Interviewer: What chemical problem does this site on the cobalamin biosynthesis protein CbiX, from Pseudomonadota, pose for a nanobody?

Designer: A helix, a loop and a strand lie together, mixing charged side chains, nonpolar surface and exposed backbone. A binder must compensate for the water it displaces from polar groups. Every structure here is computed, as is every judgment that a mutation strengthens, weakens or preserves binding; nothing is measured.

Interviewer: The target sequence is: MKGILLFGHGARNPAWALPFERIRQAILATDAAALVEPGFLELMRPTFAEGIDTLVGQGATEIVVVPIFVAGGGHVNKDLPPLADQAMTRHAGLIIRLAPPVGEAAPVLAAMADYALNVVPFE

The starting nanobody is: QLQLVESGGGLVQAGGSLRLSCTASGSHGSMGWFRQGPGKEREFVASISWDGSSTYYADSVKGRFTISRDNAKNTLYLQMNSLKSEDTAVYYCAALKWDPDEILRQHWGKGTRVTVSS

The two are predicted to dock like this:
Amino acid sequence: MKGILLFGHGARNPAWALPFERIRQAILATDAAALVEPGFLELMRPTFAEGIDTLVGQGATEIVVVPIFVAGGGHVNKDLPPLADQAMTRHAGLIIRLAPPVGEAAPVLAAMADYALNVVPFE
Amino acid sequence: QLQLVESGGGLVQAGGSLRLSCTASGSHGSMGWFRQGPGKEREFVASISWDGSSTYYADSVKGRFTISRDNAKNTLYLQMNSLKSEDTAVYYCAALKWDPDEILRQHWGKGTRVTVSS
């Protein structure tokens, strides 16, 4: 059974988690049986490991990690592979896949462009 | 392909000690031990990061078992002390390895049997 981990950096401000919950609810609105949890690098719960543990407890045997980032690279991308390695060591039979950051997906880029064109009123 | 070969299992009296070894062929990340008792699901025992800097233990073995690795020999160890009858299981070595497609997979040995008699 497949699980989705929505990966974010985290922040001290709890409002940072609101977009992740909105994405989670949007996924569930499309597929009510989906296994989806957030997981944060730091400063927020659930941590990456806690998110993985929850998905496994729900029956996930393959988890796709979806980084909610505009772009790849940098320190965050270097931190994600060790996080996946550490979280997976406790779960027999688990497979973890890392997806590209959402900001590299064409549909996401198109939506960002459309938003930018329409948020600034002309006249 | 990564291959894992366990050794060191056997019959031991309760309160005794055993040392398990696992030799790996090929590159890998973190390693660990799992075990499967009769009629039970495979459960986590202990893990160690690729560089040895971080170790983790299941609550049931903490303080009694010690995981270590020797990267020069590409070998993982589990020192099991103060063994109890509930430690009776087949012990499996596991190692994590990234595929080129950004997929992290577990690789398993065939297991070594530990029997703790009371």
């Amino acid at each position: 059974m497949k699980g989705i981990l929505l990966f974010g950096h985290g922040a001290r401000n709890p409002a940072w988690a609101l977009p992740f919950e909105r994405i989670r609810q949007a996924i569930l609105a499309t597929d009510a049986a989906a296994l989806v949890e957030p997981g944060f690098l730091e400063l927020m719960r659930p941590t990456f490991a806690e998110g993985i543990d929850t998905l496994v407890g729900q029956g996930a045997t393959e988890i796709v990690v979806v980084p909610i980032f505009v772009a790849g690279g940098g320190h965050v991308n270097k931190d994600l592979p060790p996080l996946a390695d550490q979280a997976m060591t406790r779960h027999a039979g688990l497979i973890i896949r890392l997806a590209p950051p959402v900001g590299e997906a064409a549909p996401v880029l198109a939506a960002m462009a459309d938003y930018a064109l329409n948020v600034v009123p002309f006249e | 392909q990564l291959q894992l070969v366990e050794s060191g299992g056997g019959l031991v009296q309760a309160g005794g000690s055993l040392r398990l070894s696992c030799t790996a062929s090929g590159s890998h990340g973190s390693m660990g031990w799992f075990r499967q008792g009769p009629g039970k699901e495979r459960e986590f025992v202990a893990s160690i990061s690729w560089d040895g800097s971080s170790t983790y233990y299941a609550d049931s073995v903490k303080g009694r078992f010690t995981i270590s690795r020797d990267n020069a020999k590409n070998t993982l160890y589990l020192q099991m002390n103060s063994l109890k009858s509930e430690d009776t299981a087949v012990y499996y070595c596991a190692a994590l390895k990234w595929d080129p497609d950004e997929i992290l997979r577990q690789h398993w040995g065939k297991g070594t049997r530990v029997t703790v008699s009371s």

Numbering runs sequentially along each chain, without an antibody scheme. What happens with binder Trp98 to Phe and Glu102 to Tyr?

Designer: Trp98 rests against target Pro81, Ala84 and Leu98, while Glu102 touches Leu98 and pairs with its backbone. The variant ranks far worse, with no reliable pose. A smaller ring may cover that patch poorly, but neither mutation is isolated.

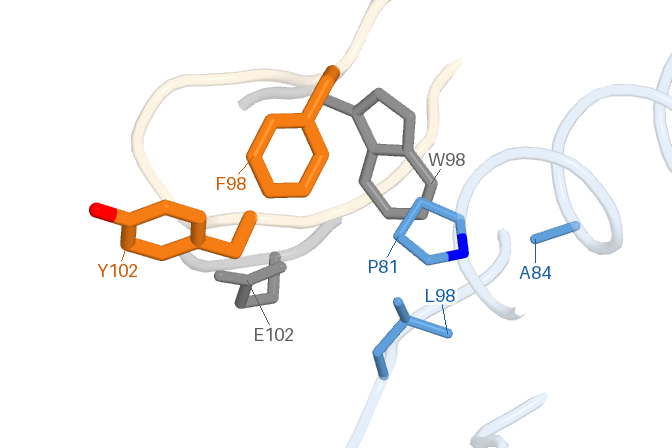
Trp98 to Phe and Glu102 to Tyr, overlaid on the earlier pose, with old side chains gray, new ones orange, and target Pro81, Ala84 and Leu98 blue. Here and below, any dashes link polar atoms that lie close in one sampled model; a bond that most other predictions lack is treated as absent in the text.

Interviewer: And binder Glu102 to Gly with Gln106 to Met?

Designer: Glu102 pairs with the target strand; Gln106 hydrogen-bonds to the backbone of target Met88, His91 and Gly93. Predicted affinity falls sharply, and the placement becomes uncertain. Methionine lacks the amide for those bonds, and glycine may loosen the binder loop.

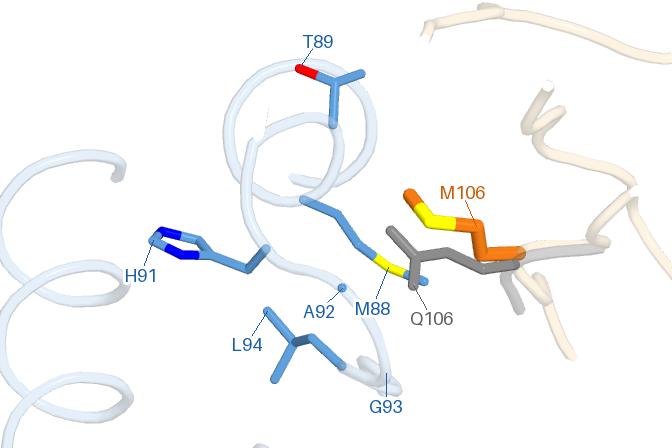
Gln106 to Met, overlaid on the earlier pose near target Met88, His91 and Gly93.

Interviewer: What about binder Leu104 to Asp?

Designer: Leu104 nestles against target Ala84, Asp85 and Met88, and pairs with the backbone of Ile96. The mutation is computed to be highly unfavorable, leaving no dependable complex. It probably buries a negative charge beside target Asp85.

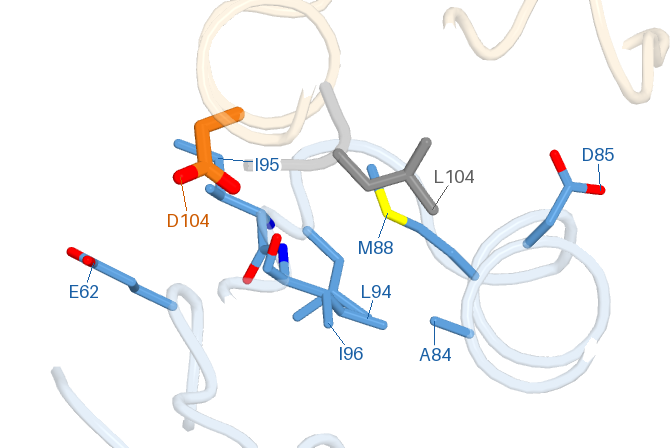
Leu104 to Asp, overlaid on the earlier pose near target Ala84, Asp85 and Met88.

Interviewer: How does binder Glu102 to Lys fare?

Designer: Glu102 has both packing and a backbone bond with target Leu98. This variant ranks better and becomes the running best. Lysine keeps the bond without the packing, so the contacts don't explain the gain; charge may contribute.

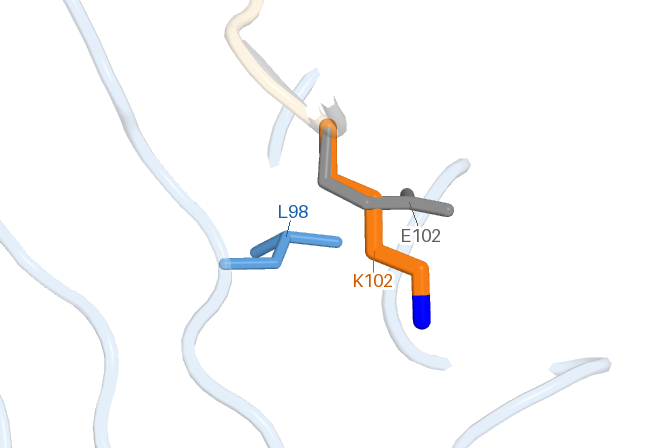
Glu102 to Lys beside target Leu98.

Interviewer: From there, binder Lys102 to Trp and Leu104 to Val?

Designer: These pair with the backbone of target Leu98 and Ile96, respectively, and Leu104 also meets the helix. Predicted affinity drops steeply, and no clear pose emerges. Valine may be too short, or tryptophan too bulky.

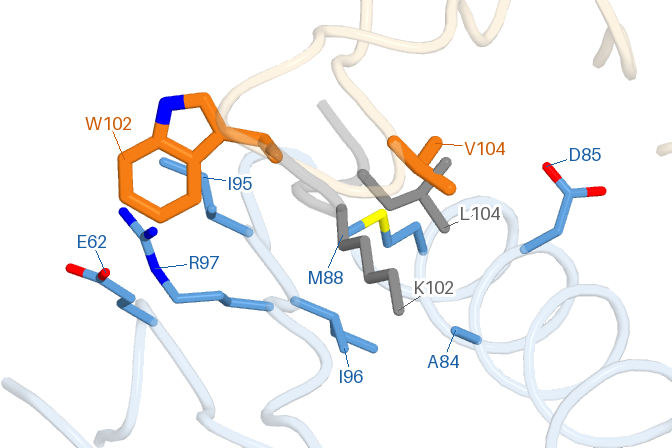
Leu104 to Val and Lys102 to Trp near target Met88, Ile96 and Arg97.

Interviewer: And binder Leu104 to Pro?

Designer: Leucine bridges the target helix and the backbone of Ile96. Proline ranks far worse, with no trustworthy placement. It lacks a backbone amide hydrogen and restricts the chain, which likely disrupts strand pairing.

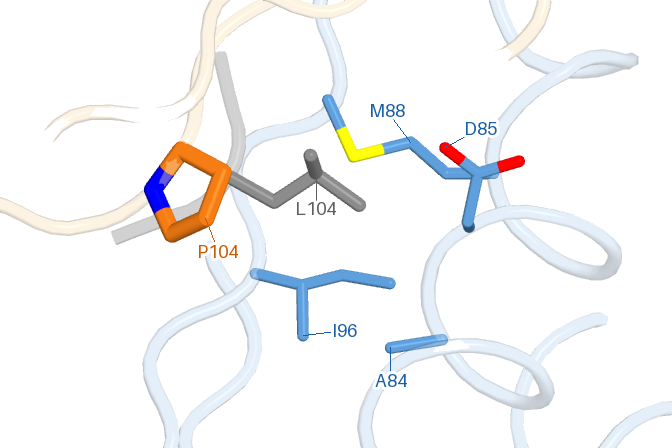
Leu104 to Pro, overlaid on the earlier pose near target Met88 and Ile96.

Interviewer: What does binder Ser47 to Asn do?

Designer: Ser47 touches and hydrogen-bonds to target Thr89. The variant ranks worse. Asparagine retains both interactions, so the contacts leave the decline unexplained.

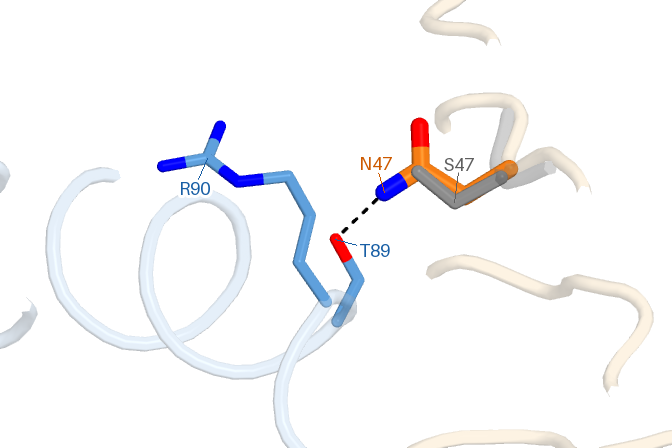
Ser47 to Asn beside target Thr89 and Arg90.

Interviewer: How about binder Ser30 to Asn with Gln106 to His?

Designer: Ser30 bonds to target Asp85 through both backbone and side chain; Gln106 bonds to the backbone of target His91 and Gly93. The pair is computed to be strongly unfavorable. Asn30 only grazes the helix, His106 lies against target Met88 and Thr89 without the loop bonds, and binder Phe34 loses target His91. Lost hydrogen bonds at either position could be responsible.

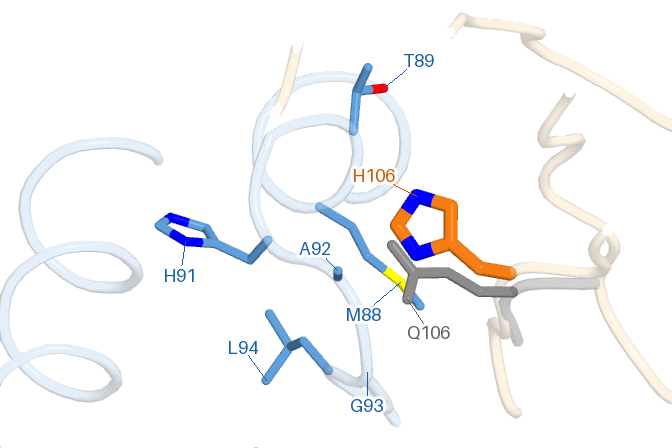
Gln106 to His near target Met88, Thr89, His91 and Gly93.

Interviewer: And binder Arg105 to Val?

Designer: Arg105 only brushes target Met88 and Ile95. Predicted affinity falls a long way, and the pose becomes unreliable. Such light contacts don't account for that; perhaps valine distorts the segment carrying binder Leu104 and Gln106.

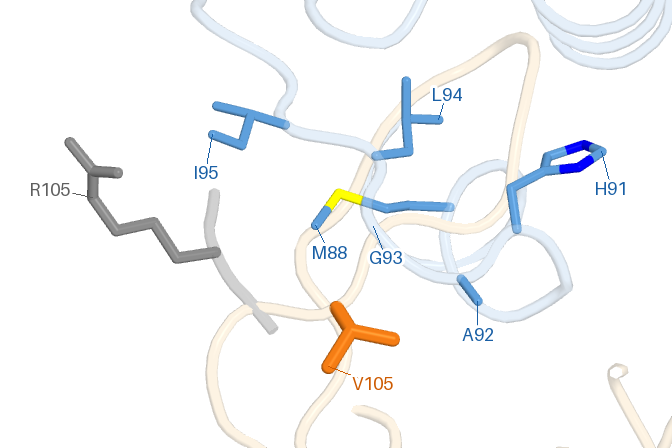
Arg105 to Val, overlaid on the earlier pose near target Met88 and Ile95.

Interviewer: What of binder Leu96 to Pro and Lys102 to Gly?

Designer: Leu96 sits against target Asp85, Met88 and Thr89, and Lys102 pairs with target Leu98. The variant ranks far worse and has no convincing pose. Both mutations alter backbone freedom, so either might misshape the binding loop.

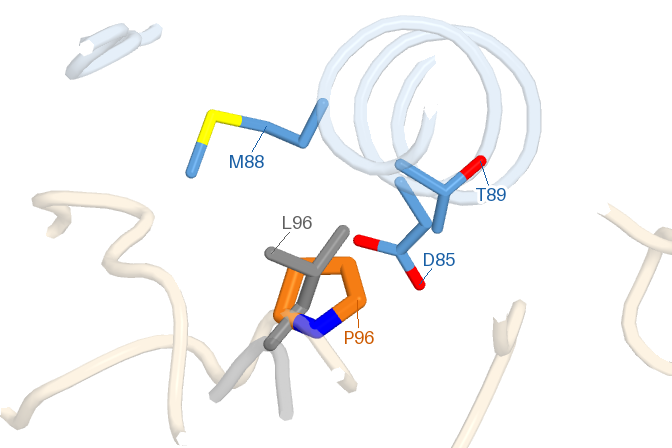
Leu96 to Pro near target Asp85, Met88 and Thr89.

Interviewer: How about binder Ser30 to Gly with Ile103 to Val?

Designer: Ser30 bonds to target Asp85, and Ile103 leans on target Arg97. Predicted affinity rises, and both mutations join the running best. Gly30 keeps the backbone bond and Val103 the packing. Binder Tyr56 now meets target Arg90, while binder Arg105 approaches the similarly charged target Arg97. Smaller side chains may let the nanobody settle differently, though neither earns separate credit.

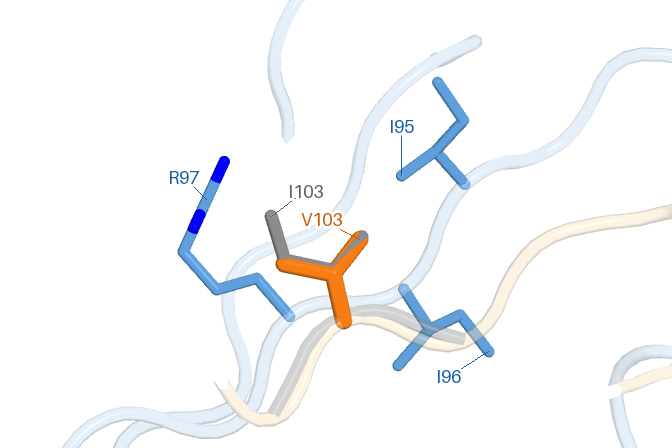
Ile103 to Val beside target Ile95, Ile96 and Arg97.

Interviewer: And binder Ser54 to Tyr with Leu104 to Phe?

Designer: Ser54 hydrogen-bonds to target Gln86, while Leu104 fits against target Ala84, Asp85 and Met88. This is computed to be very unfavorable, with no well-defined complex. Phenylalanine may crowd the space leucine fills, although replacing the serine could also matter.

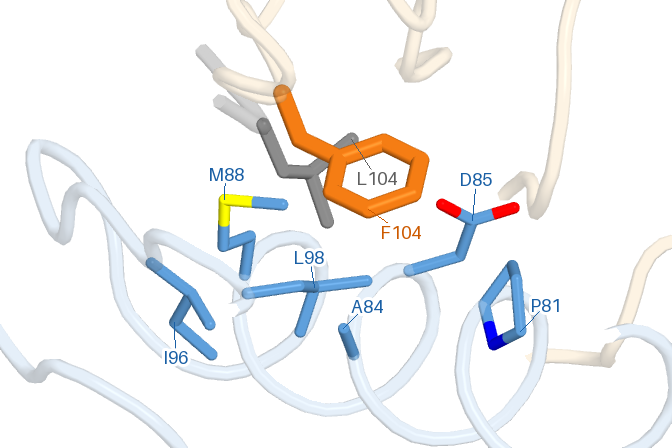
Leu104 to Phe near target Ala84, Met88 and Ile96.

Interviewer: What happens with binder Trp50 to Glu and Leu96 to Asn?

Designer: Trp50 has no consistent target contact; Leu96 covers target Asp85, Met88 and Thr89. The variant ranks better and is the new running best. Asn96 hydrogen-bonds to the side chain and backbone of Asp85 and still touches Met88. Glu50 brings a like charge near Asp85. The new bonds plausibly outweigh that repulsion, but the mutations' effects aren't separated.

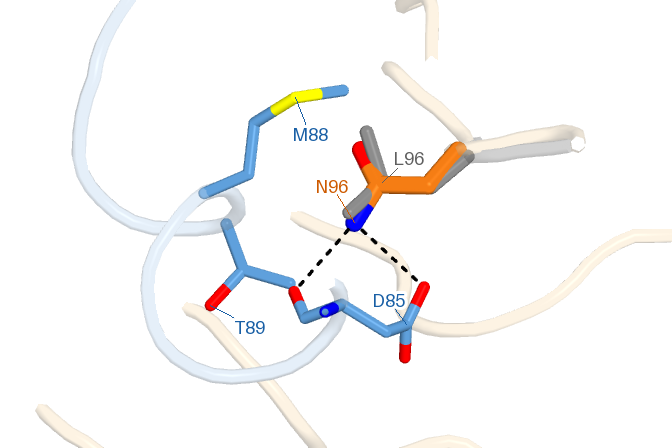
Leu96 to Asn near target Asp85, Met88 and Thr89.

Interviewer: Then binder Gly30 to Tyr and Tyr56 to Val?

Designer: Gly30 bonds through its backbone to target Asp85, and Tyr56 lies against target Arg90. Predicted affinity falls heavily. Tyr30 keeps the bond and adds helix packing, but Val56 scarcely reaches Arg90, and binder Gln106 loses its bond to target His91. The added packing apparently cannot offset those losses.

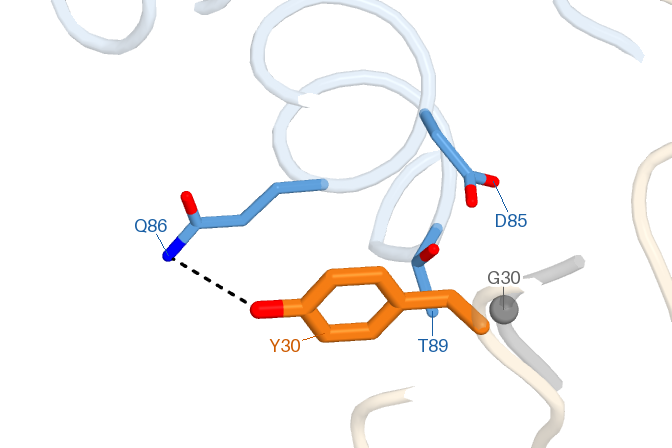
Gly30 to Tyr near target Asp85, Gln86 and Thr89.

Interviewer: And binder Gly29 to His with Met31 to Asn?

Designer: They lightly touch target Asp85 and Thr89, respectively. The variant ranks far worse. Neither replacement gains a firm contact, and the bonds from binder Gly30 to Asp85 and binder Ser47 to Thr89 disappear. The original residues may help position their neighbors.

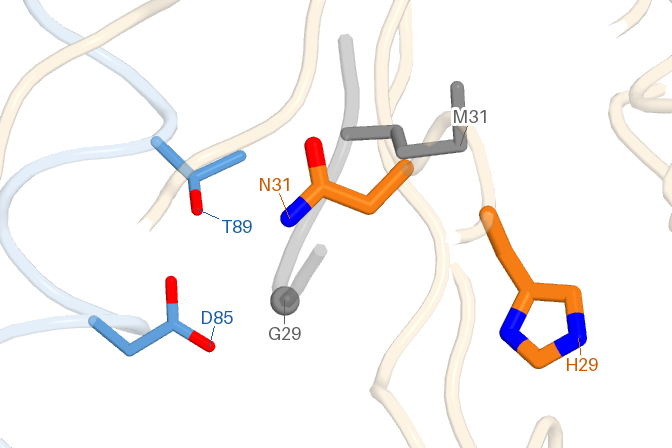
Gly29 to His and Met31 to Asn near target Asp85 and Thr89.

Interviewer: What about binder Asn96 to Leu with Gln106 to Glu?

Designer: Asn96 bonds to target Asp85, and Gln106 to the backbone of target His91 and Gly93. The combination is computed to be highly unfavorable, and the pose is unresolved. Leu96 supports a defined interface in earlier designs, so suspicion leans toward glutamate, which cannot donate hydrogen bonds to backbone carbonyls.

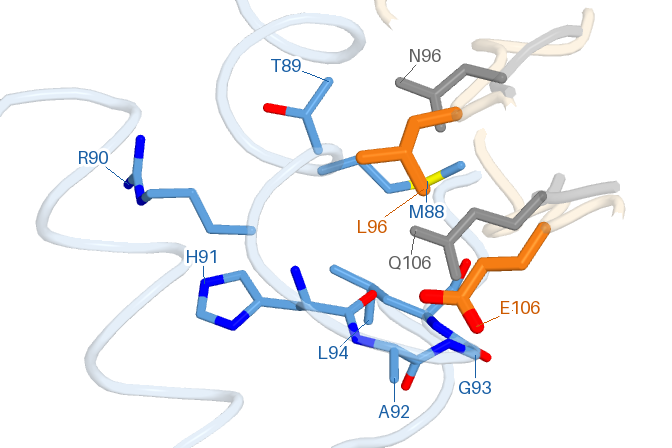
Gln106 to Glu and Asn96 to Leu, overlaid on the earlier pose near target Met88, His91 and Gly93.

Interviewer: And binder Gln106 to Arg?

Designer: Gln106 makes those loop bonds and touches target Ala92. Predicted affinity falls sharply. Arginine bonds to the backbone of target Met88 instead, and binder Phe34 loses target Arg90. The longer side chain probably cannot reproduce glutamine's geometry.

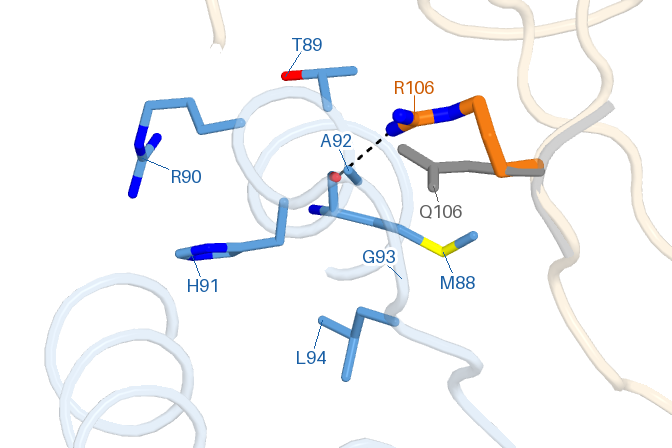
Gln106 to Arg near target Met88, Arg90, His91 and Gly93.

Interviewer: Which design ranks best overall?

Designer: The one carrying Ser30 to Gly, Trp50 to Glu, Leu96 to Asn, Glu102 to Lys and Ile103 to Val. It ranks far better than the start, with a confidently predicted interface.

Its sequence is: QLQLVESGGGLVQAGGSLRLSCTASGSHGGMGWFRQGPGKEREFVASISEDGSSTYYADSVKGRFTISRDNAKNTLYLQMNSLKSEDTAVYYCAANKWDPDKVLRQHWGKGTRVTVSS

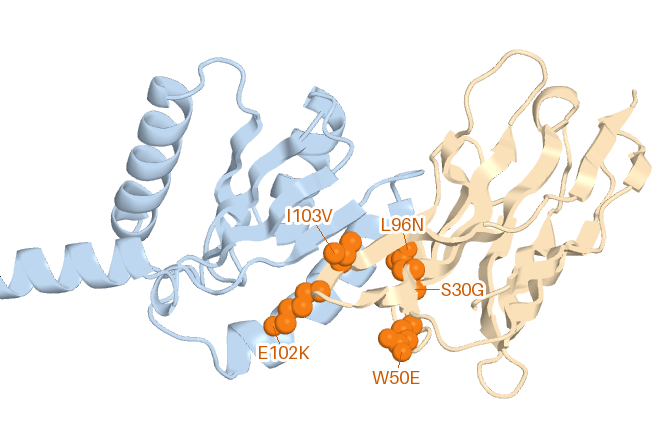
The whole final complex, with the target pale blue, the binder pale orange and side chains differing from the start as orange spheres.

Interviewer: So what does this target want from a binder?

Designer: The predictions favor backbone pairing from binder positions 102 and 104 to target Leu98 and Ile96. Lysine is preferred over glutamate at 102, and leucine at 104 fills the space against the helix. Binder Gln106 supplies an amide for the target loop's backbone. Around these, binder aromatics provide cover: Trp98 over target Pro81, Ala84 and Leu98, and Phe34, Phe44, Tyr56 and Trp108 along target Arg90 to Ala92.

At the helix, the favored design meets target Asp85 with Asn96 and the backbone of Gly30, though each arrives with a partner mutation, and meets target Thr89 with a small serine at 47. The predictions argue against aspartate or proline at binder 104, valine at 105 and arginine at 106. Less directly, from paired mutations, they discourage resizing Leu104, otherwise replacing Gln106, or adding bulk at binder positions 29 and 30.